Researcher: The target is the GlcG/HbpS family heme-binding protein from Streptomyces lunaelactis: MSINLDTAQTMVERARARAVAIGVPMNIAVVDGGGHLLAFARMDGAILGSIDIALAKAKTSILFNGASENLWEFCKPGGPAPATEYTNGGLIPYAGGLPVHDDNDTLIGAIGISGGMPVQDGEVARIAFGKEAR

The starting antibody Fv, with heavy (HC) and light (LC) chains each numbered sequentially, is: VH: EVQLVESGGGLVQPGRSLTLSCGASGFKFSKYAMHWVRQAPGKGLEWVSGINPRGGYAGYADSVKGRFIISRDNAKNSLYLHMRSLTAEDTALYYCAKTYHDSDSLMSALAYWGQGTLVTVSS VL: QSVLTQPPSVSAAPGQKVAISCSGSTSNMGGLSISWYQQFPGTAPKLLLYDANERASGIPDRFSGSKSGTSATLGITGLQTGDEAVYFCSTWDYSTKTWLFGGGTKLTVL

Structure prediction before any mutation:
């Protein structure tokens, strides 16, 4: 089952609310299991250059089935796969992109967040999944 | 209810190897990053290692990098820590911990902890 | 490398309040991935707060958290003798991609 619009919009709203709470305007993108854009929000005041970065973080996560930051170990200086981030129309090898899986561990979509420092983007992306423990 | 049960600790000589296990129940193990945290007797907490839900990415503290390997078997709901080249500085109670969020990232807080398994490295 | 600095101990009377500080650097305190753990002697740590100010399930509202710059604070009001424990802060260090723990603060309720 691919991620549906209702779930994607819920994730966007959670991310937006967290970004408001930390005072950092962000761009928020959710793609489906095929990597196609399903939902997007640009917060007022978000840096325009991070529109494409948010989209590319989601793309990185769907294409590699993992957090966007995981790519850094391969493409960093001295890593085994230099220049990988220039493939696929551009990939982003730092925090802010996370894959979405269903209850059967099937990759069904991804979220990408950009507008703050990478650690802030990554936290906002994680919060979009909601709270698991009660 | 979430349960994490560590095992495999014991007394070992310096330079030897040991494998710790953590059996998990009460949650969908394959959706969560898992971690090892240790505490030397009378000391504070030290993060040792973490592994993402699918096992494709692992992180390590500098003090264990190159000597320890974290792994998981999602079919058995089990987390492992393979420790090589043990020294007295590795003596500690080793906790297995589950993250709060079901995320591919290792940066989620550690919501549930086991009771630990003691590793003593002594000649 | 980077460390999280906590006072080694704090104390207050029952019913009073305390604040426990945790200081770090931009690389480990630049975000909100700060968590606080309570540990009683002989037991595993228990998560109190995550994401700087969010209470874990079952944690009463007299436990609160905040962050300003590179410093975080755990606040406990209405102190009870049962709050006597060691409190650890923890944060994700983005530059090393590791969890860091503070050295712990022993709370005494007198």
């Amino acid at each position: 089952m691919s991620i549906n619009l209702d779930t994607a919009q819920t994730m966007v709203e959670r991310a937006r609310a967290r970004a408001v709470a930390i005072g950092v305007p962000m761009n928020i993108a959710v793609v489906d299991g095929g990597g196609h854009l399903l939902a997007f929000a640009r917060m007022d005041g978000a840096i325009l250059g991070s529109i494409d970065i948010a989209l590319a973080k989601a793309k990185t996560s769907i294409l590699f089935n993992g957090a966007s930051e995981n790519l850094w170990e391969f493409c960093k200086p001295g890593g085994p796969a230099p220049a990988t981030e220039y493939t696929n129309g551009g990939l982003i090898p730092y925090a802010g992109g996370l894959p979405v899986h269903d209850d059967n561990d099937t990759l069904i979509g991804a979220i990408g967040i950009s507008g703050g420092m990478p650690v802030q983007d990554g936290e906002v992306a994680r919060i979009a999944f909601g709270k698991e423990a009660r | 209810e979430v349960q994490l049960v560590e095992s495999g600790g014991g007394l070992v000589q310096p330079g030897r190897s040991l494998t710790l296990s953590c059996g998990a129940s009460g949650f969908k193990f394959s959706k969560y990053a898992m971690h090892w945290v240790r505490q030397a007797p009378g000391k504070g907490l030290e993060w040792v290692s973490g592994i993402n839900p699918r096992g494709g990415y692992a992180g390590y503290a500098d003090s264990v990098k190159g000597r320890f390997i974290i792994s998981r078997d999602n079919a058995k709901n089990s987390l492992y820590l393979h420790m090589r080249s043990l020294t007295a500085e590795d003596t500690a109670l080793y906790y297995c911990a589950k993250t709060y969020h079901d995320s591919d990232s290792l940066m989620s807080a550690l919501a549930y902890w086991g009771q630990g398994t003691l590793v003593t490295v002594s000649s | 490398q980077s460390v999280l600095t906590q006072p080694p101990s704090v104390s207050a009377a029952p019913g009073q309040k305390v604040a426990i500080s945790c200081s770090g650097s931009t690389s480990n305190m630049g975000g909100l991935s700060i968590s606080w753990y309570q540990q009683f002697p002989g037991t595993a740590p228990k998560l109190l707060l995550y994401d700087a100010n969010e209470r874990a399930s079952g944690i009463p509202d007299r436990f609160s958290g905040s962050k300003s710059g590179t410093s975080a604070t755990l606040g406990i009001t209405g102190l009870q003798t049962g709050d006597e424990a060691v409190y650890f802060c923890s944060t994700w260090d983005y530059s090393t991609k590791t969890w860091l723990f503070g050295g712990g603060t022993k709370l005494t309720v007198l």

Modeller: All structures and binding effects here are computer predictions, not measurements.

Researcher: What do HC Tyr57Val and HC Ser103Tyr do together?

Modeller: The pair is expected to hurt. In the starting design, Tyr57 in CDR-H2 rests against target Asn70, while Ser103 in CDR-H3 grazes target Leu98 and Arg126. The mutant cannot be placed reliably, so its contacts are unknown and neither change can be singled out.

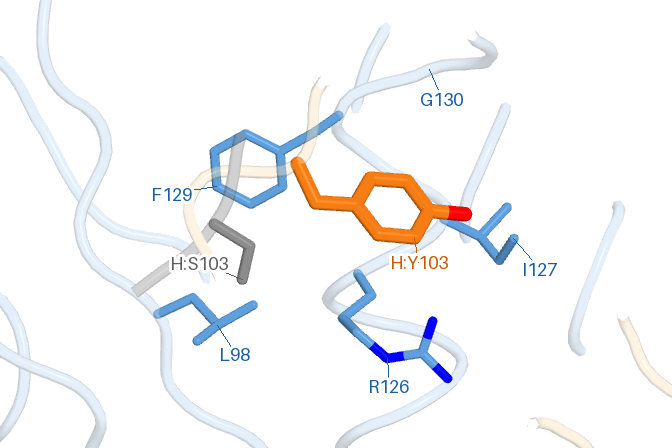
HC Ser103Tyr near target Leu98, Arg126 and Phe129, with the old side chain gray, the new one orange and target residues blue. Here and below, any dashes link polar atoms that lie close in one sampled model; only those that persist from model to model count as bonds in the text.

Researcher: And HC Ser103Phe alone?

Modeller: It scores below the starting design, again with an uncertain binding position. Both aromatic replacements appear in poorer mutants, suggesting little room for a ring here.

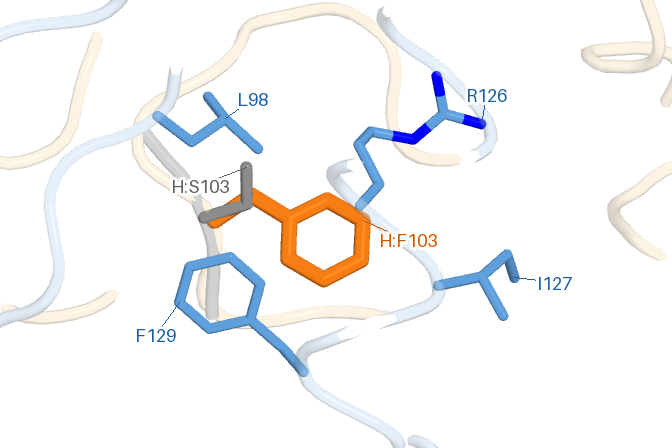
HC Ser103Phe with target Leu98, Arg126, Ile127 and Phe129.

Researcher: How about HC Met107Val with LC Ser33Phe?

Modeller: The modelled interaction stays about the same. In CDR-H3, Met107's packing on target Gly122 gives way to a backbone hydrogen bond from Val107 to target Arg126. In CDR-L1, Ser33 hydrogen-bonds to target Glu123 and Arg126, whereas Phe33 lies against both and Ile127. Packing may offset the lost bonds, but neither change is kept.

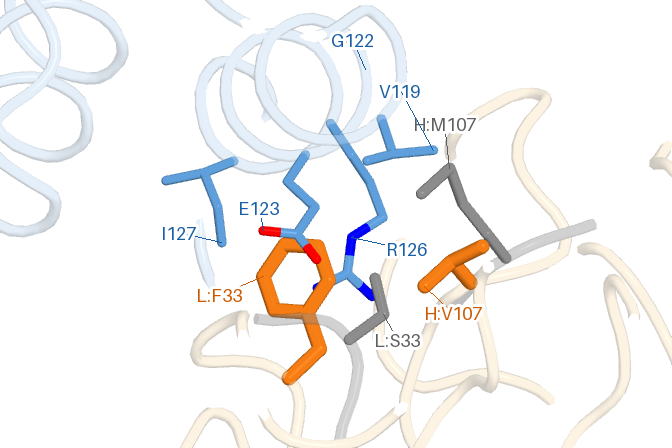
LC Ser33Phe and HC Met107Val with target Gly122, Glu123, Arg126 and Ile127.

Researcher: What happens with LC Asp51Ser?

Modeller: It is predicted to destabilize the complex. Asp51 in CDR-L2 has a salt bridge to target Arg126 and a backbone hydrogen bond to target Arg18. No dependable structure emerges for the mutant, but neutral serine cannot form that salt bridge, a plausible cause.

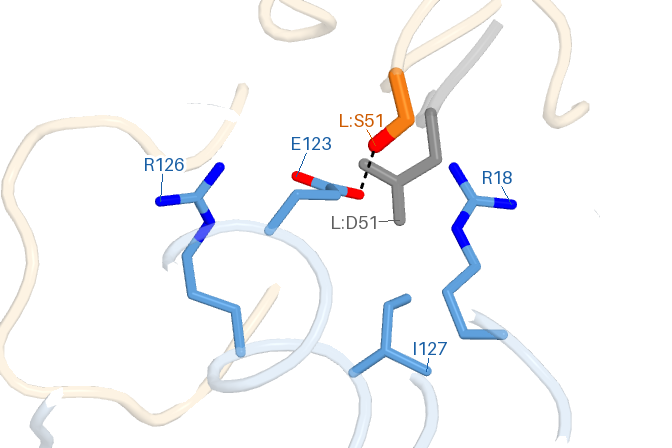
LC Asp51Ser with target Arg18, Glu123, Arg126 and Ile127.

Researcher: What about HC His101Tyr, in CDR-H3?

Modeller: The modelled interaction gets stronger, making this the current lead. Histidine touches target Arg126 and hydrogen-bonds to the Gly130 backbone. Tyrosine gives up that bond but spreads across target Arg126, Ile127, Gly130 and Lys131. The broader ring contact probably outweighs both that loss and the loss of LC Asp51's bond to target Arg18.

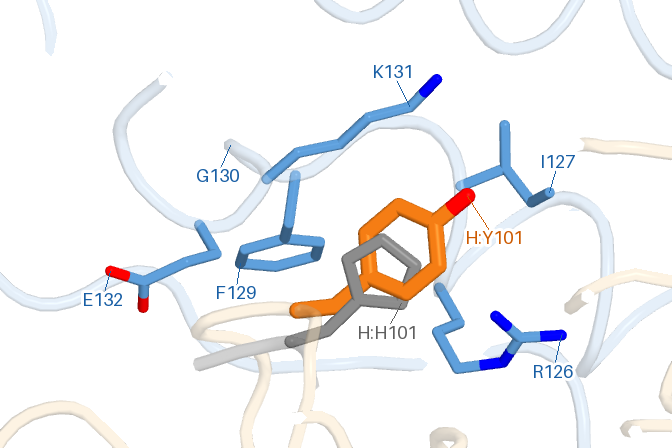
HC His101Tyr with target Arg126, Ile127, Gly130 and Lys131.

Researcher: And HC Ser108Asp, in the same loop?

Modeller: This is expected to help, and it joins the current lead. Serine only brushes target Arg126, while aspartate settles against it and forms a salt bridge. A second negative partner for that arginine is the likely benefit.

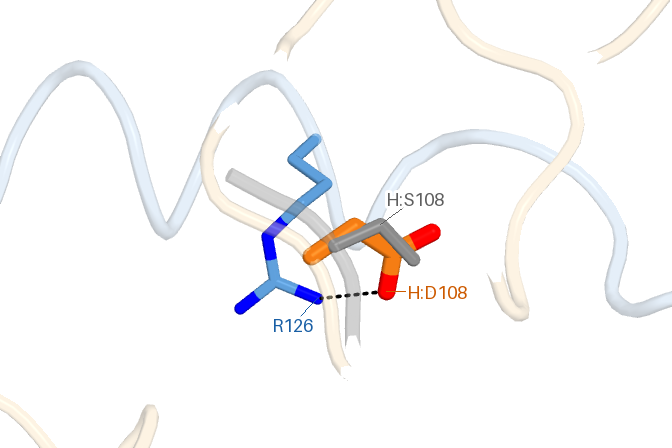
HC Ser108Asp with target Arg126.

Researcher: How does HC Ser103Ala fare?

Modeller: It scores level with the current lead and is left out. Serine now sits against target Phe129. Alanine keeps that contact and adds target Arg126, which HC Ser105 stops touching. The hydroxyl seems dispensable.

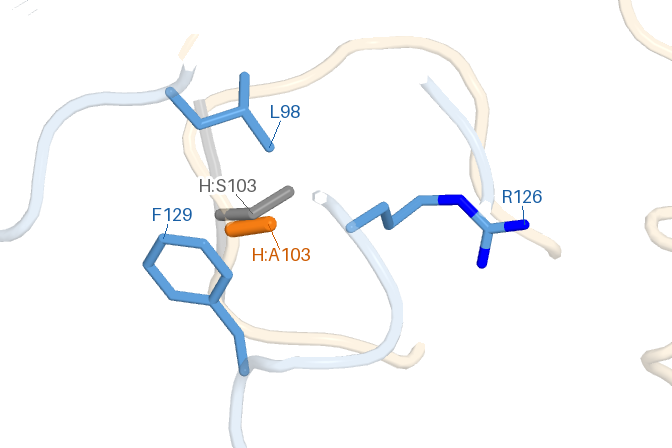
HC Ser103Ala with target Leu98, Arg126 and Phe129.

Researcher: What does HC Arg54Lys do in CDR-H2?

Modeller: The modelled interaction gets weaker. Both residues contact target His101 and form a salt bridge with target Asp105, but only arginine also packs against Asp105, perhaps through its broad, flat tip. Losses elsewhere, including HC Lys98's salt bridge to target Glu132, may contribute. Arginine stays.

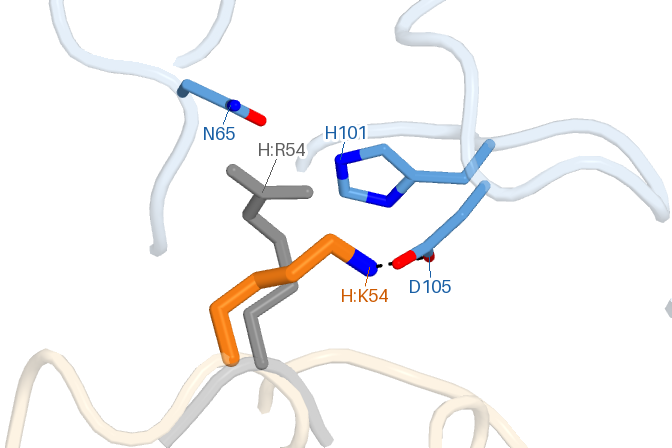
HC Arg54Lys with target Asn65, His101 and Asp105.

Researcher: What about LC Gly31Leu with LC Lys97Arg?

Modeller: Together they are predicted to stabilize the complex, and both enter the current lead. Gly31 in CDR-L1 hardly reaches the target, whereas leucine nestles against target Met117, Val119 and Gln120. In CDR-L3, position 97 trades a faint contact with target Glu69 for faint ones with Trp72 and Glu73. Leucine's hydrophobic packing is an appealing explanation, but neither change is isolated, and other contacts shift too.

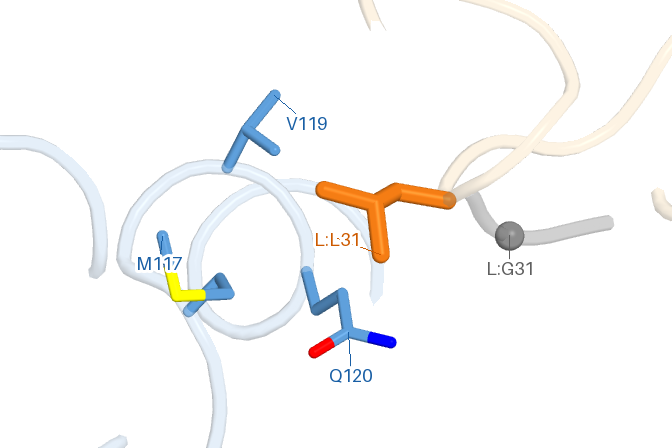
LC Gly31Leu with target Met117, Val119 and Gln120, the old binder overlaid on the new pose.

Researcher: And HC Lys98His with LC Tyr50Lys?

Modeller: That mutant scores below the current lead. Lys98 in CDR-H3 forms a salt bridge with target Glu132, and framework Tyr50 leans on and hydrogen-bonds to target Lys131. Neither replacement holds a lasting contact, and HC Asp102 loses its bonds to the target Gly130 backbone. Histidine is shorter and mostly neutral, while the new lysine may repel Lys131, so either could be responsible.

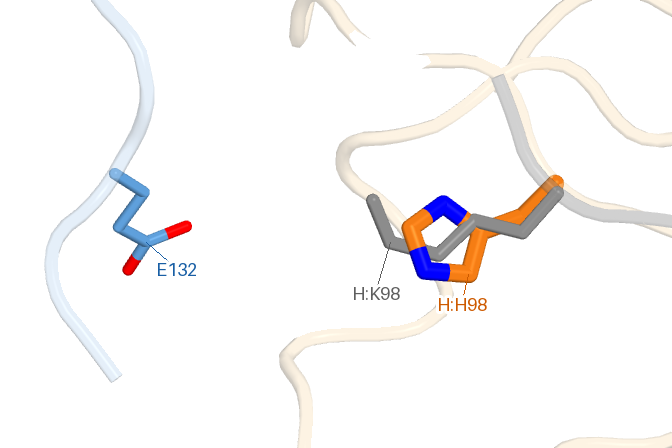
HC Lys98His with target Glu132.

Researcher: What is the effect of LC Ser33Asn?

Modeller: It is expected to hurt badly. Serine hydrogen-bonds to target Glu123 through both backbone and side chain, but asparagine scarcely meets it. LC Leu31 also loses target Met117, and HC Met107 loses target Gly122. Size alone is a poor explanation, since phenylalanine was tolerated in an earlier pair. The amide may fit awkwardly and shift its neighbours.

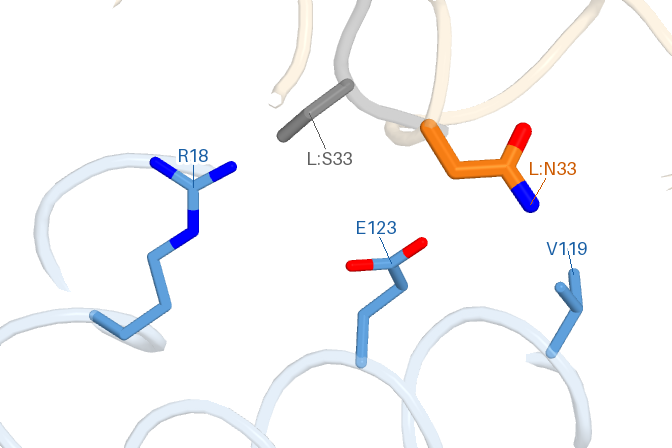
LC Ser33Asn with target Arg18, Val119 and Glu123.

Researcher: How about HC Ser103Ala combined with LC Tyr94Asp?

Modeller: This scores above the current lead and replaces it. Position 103 contacts target Arg126 and Phe129 before and after, and position 94 in CDR-L3 stays against target Val119, so the contacts don't explain the gain. Alanine alone made no real difference earlier, which points toward Asp94, although the background has since changed.

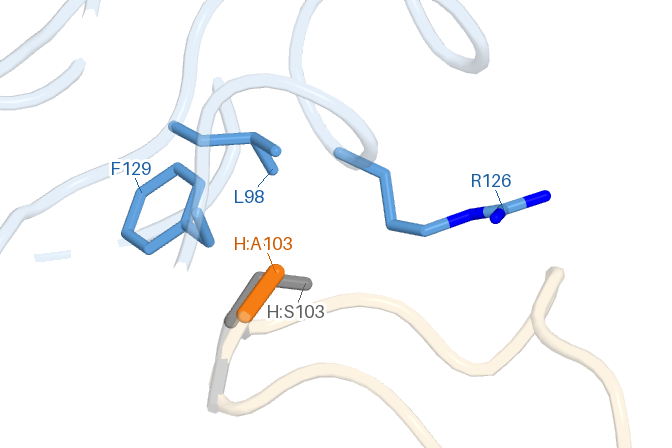
HC Ser103Ala with target Leu98, Arg126 and Phe129.

Researcher: What about HC Tyr101Phe with LC Arg97Asn?

Modeller: Predicted binding is essentially unchanged, and neither is adopted. Phenylalanine retains target Arg126, Ile127 and Lys131, though not Phe129. Arg97 has a salt bridge to target Glu69 in the current lead, and asparagine finds no stable partner. Neither the tyrosine hydroxyl nor that bridge appears essential.

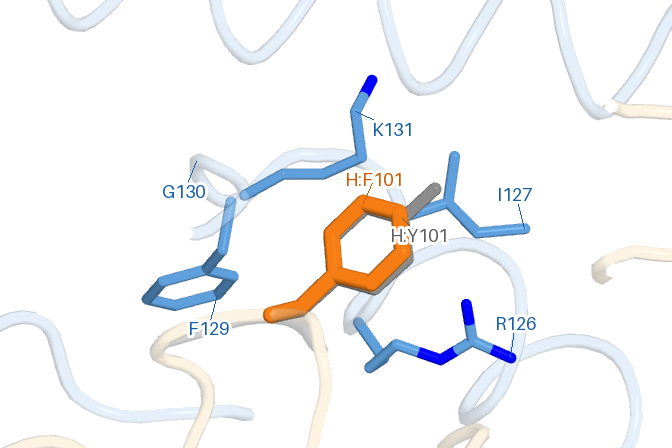
HC Tyr101Phe with target Arg126, Ile127, Phe129 and Lys131.

Researcher: And LC Ser33Thr?

Modeller: It is expected neither to help nor to hurt, so serine stays. Threonine keeps the backbone bond to target Glu123 and packs against it, while its side chain bonds to target Arg18 instead. That looks like an even exchange.

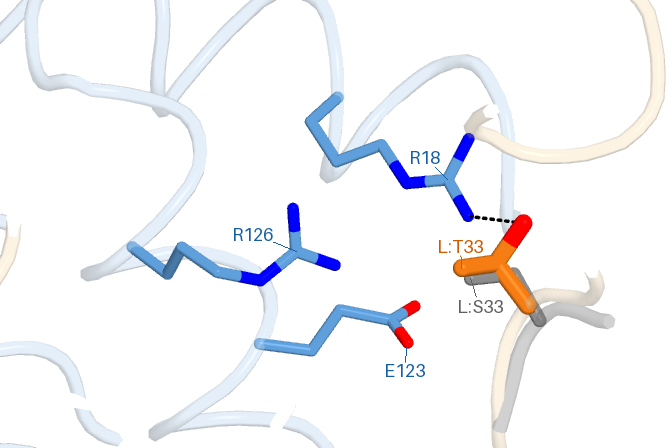
LC Ser33Thr with target Arg18, Glu123 and Arg126.

Researcher: What does LC Asp51His do?

Modeller: The modelled interaction gets much weaker. Histidine still touches target Ile127 and adds Glu123, but the salt bridge to target Arg126 disappears, as do HC Asp102's bonds to target Gly130. With serine also scoring lower, the negative charge probably matters.

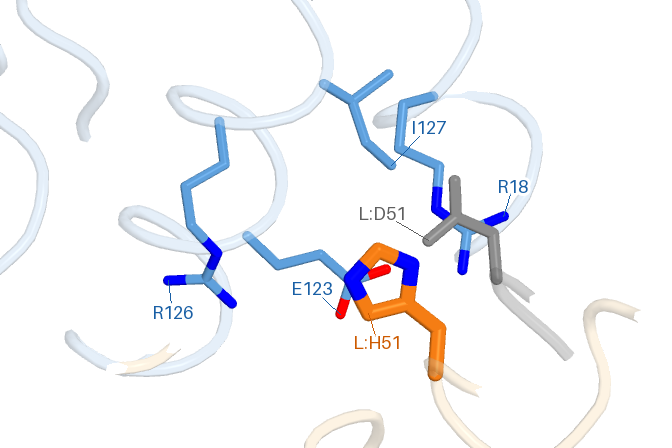
LC Asp51His with target Arg18, Glu123, Arg126 and Ile127.

Researcher: And HC Asp108Ile with LC Ser33Asn?

Modeller: They are predicted to destabilize the complex severely. Isoleucine lies against target Arg126 without the salt bridge, and Asn33 bonds to target Glu123 only through its side chain. LC Asp51 also sits near the like-charged Glu123. Asparagine alone already scored far lower, so isoleucine's share is unclear.

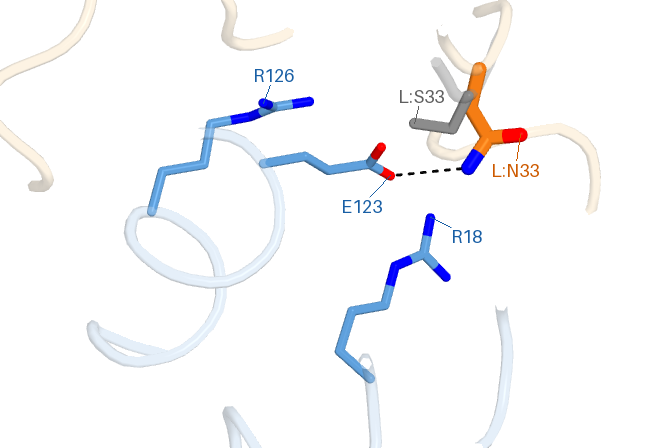
LC Ser33Asn with target Arg18, Glu123 and Arg126.

Researcher: Which design comes out best overall?

Modeller: The one carrying HC His101Tyr, Ser103Ala and Ser108Asp with LC Gly31Leu, Tyr94Asp and Lys97Arg. It scores far above the start, with a confidently predicted interface. Its sequence is: VH: EVQLVESGGGLVQPGRSLTLSCGASGFKFSKYAMHWVRQAPGKGLEWVSGINPRGGYAGYADSVKGRFIISRDNAKNSLYLHMRSLTAEDTALYYCAKTYYDADSLMDALAYWGQGTLVTVSS VL: QSVLTQPPSVSAAPGQKVAISCSGSTSNMGLLSISWYQQFPGTAPKLLLYDANERASGIPDRFSGSKSGTSATLGITGLQTGDEAVYFCSTWDDSTRTWLFGGGTKLTVL

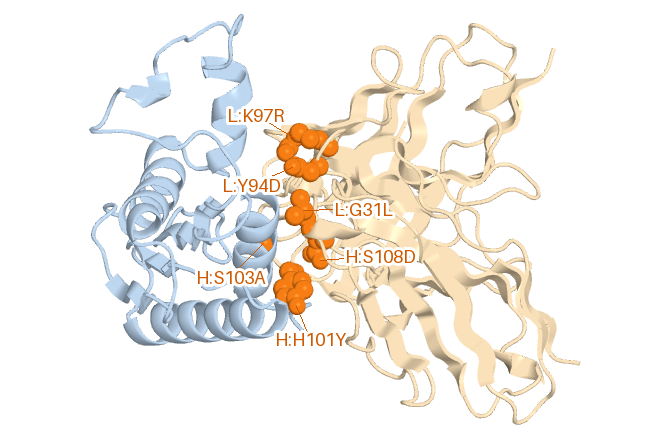
The final complex, with the target pale blue, the binder pale orange and side chains that differ from the start as orange spheres.

Researcher: So what does this target want from a binder?

Modeller: The predictions favor acidic side chains at LC 51 and HC 108, both pairing with target Arg126. They favor an aromatic ring at HC 101, across target Arg126, Ile127 and Lys131, and a small residue at HC 103. LC 33 suits serine or threonine, with its backbone bonded to target Glu123, and HC 54 prefers arginine beside target Asp105.

Support is less direct for LC Leu31 against target Met117 and Val119, for LC Asp94, and for retaining HC Lys98 and LC Tyr50, because those positions only changed in pairs. The predictions argue against rings at HC 103, lysine at HC 54, asparagine at LC 33 and removing the charge at LC 51.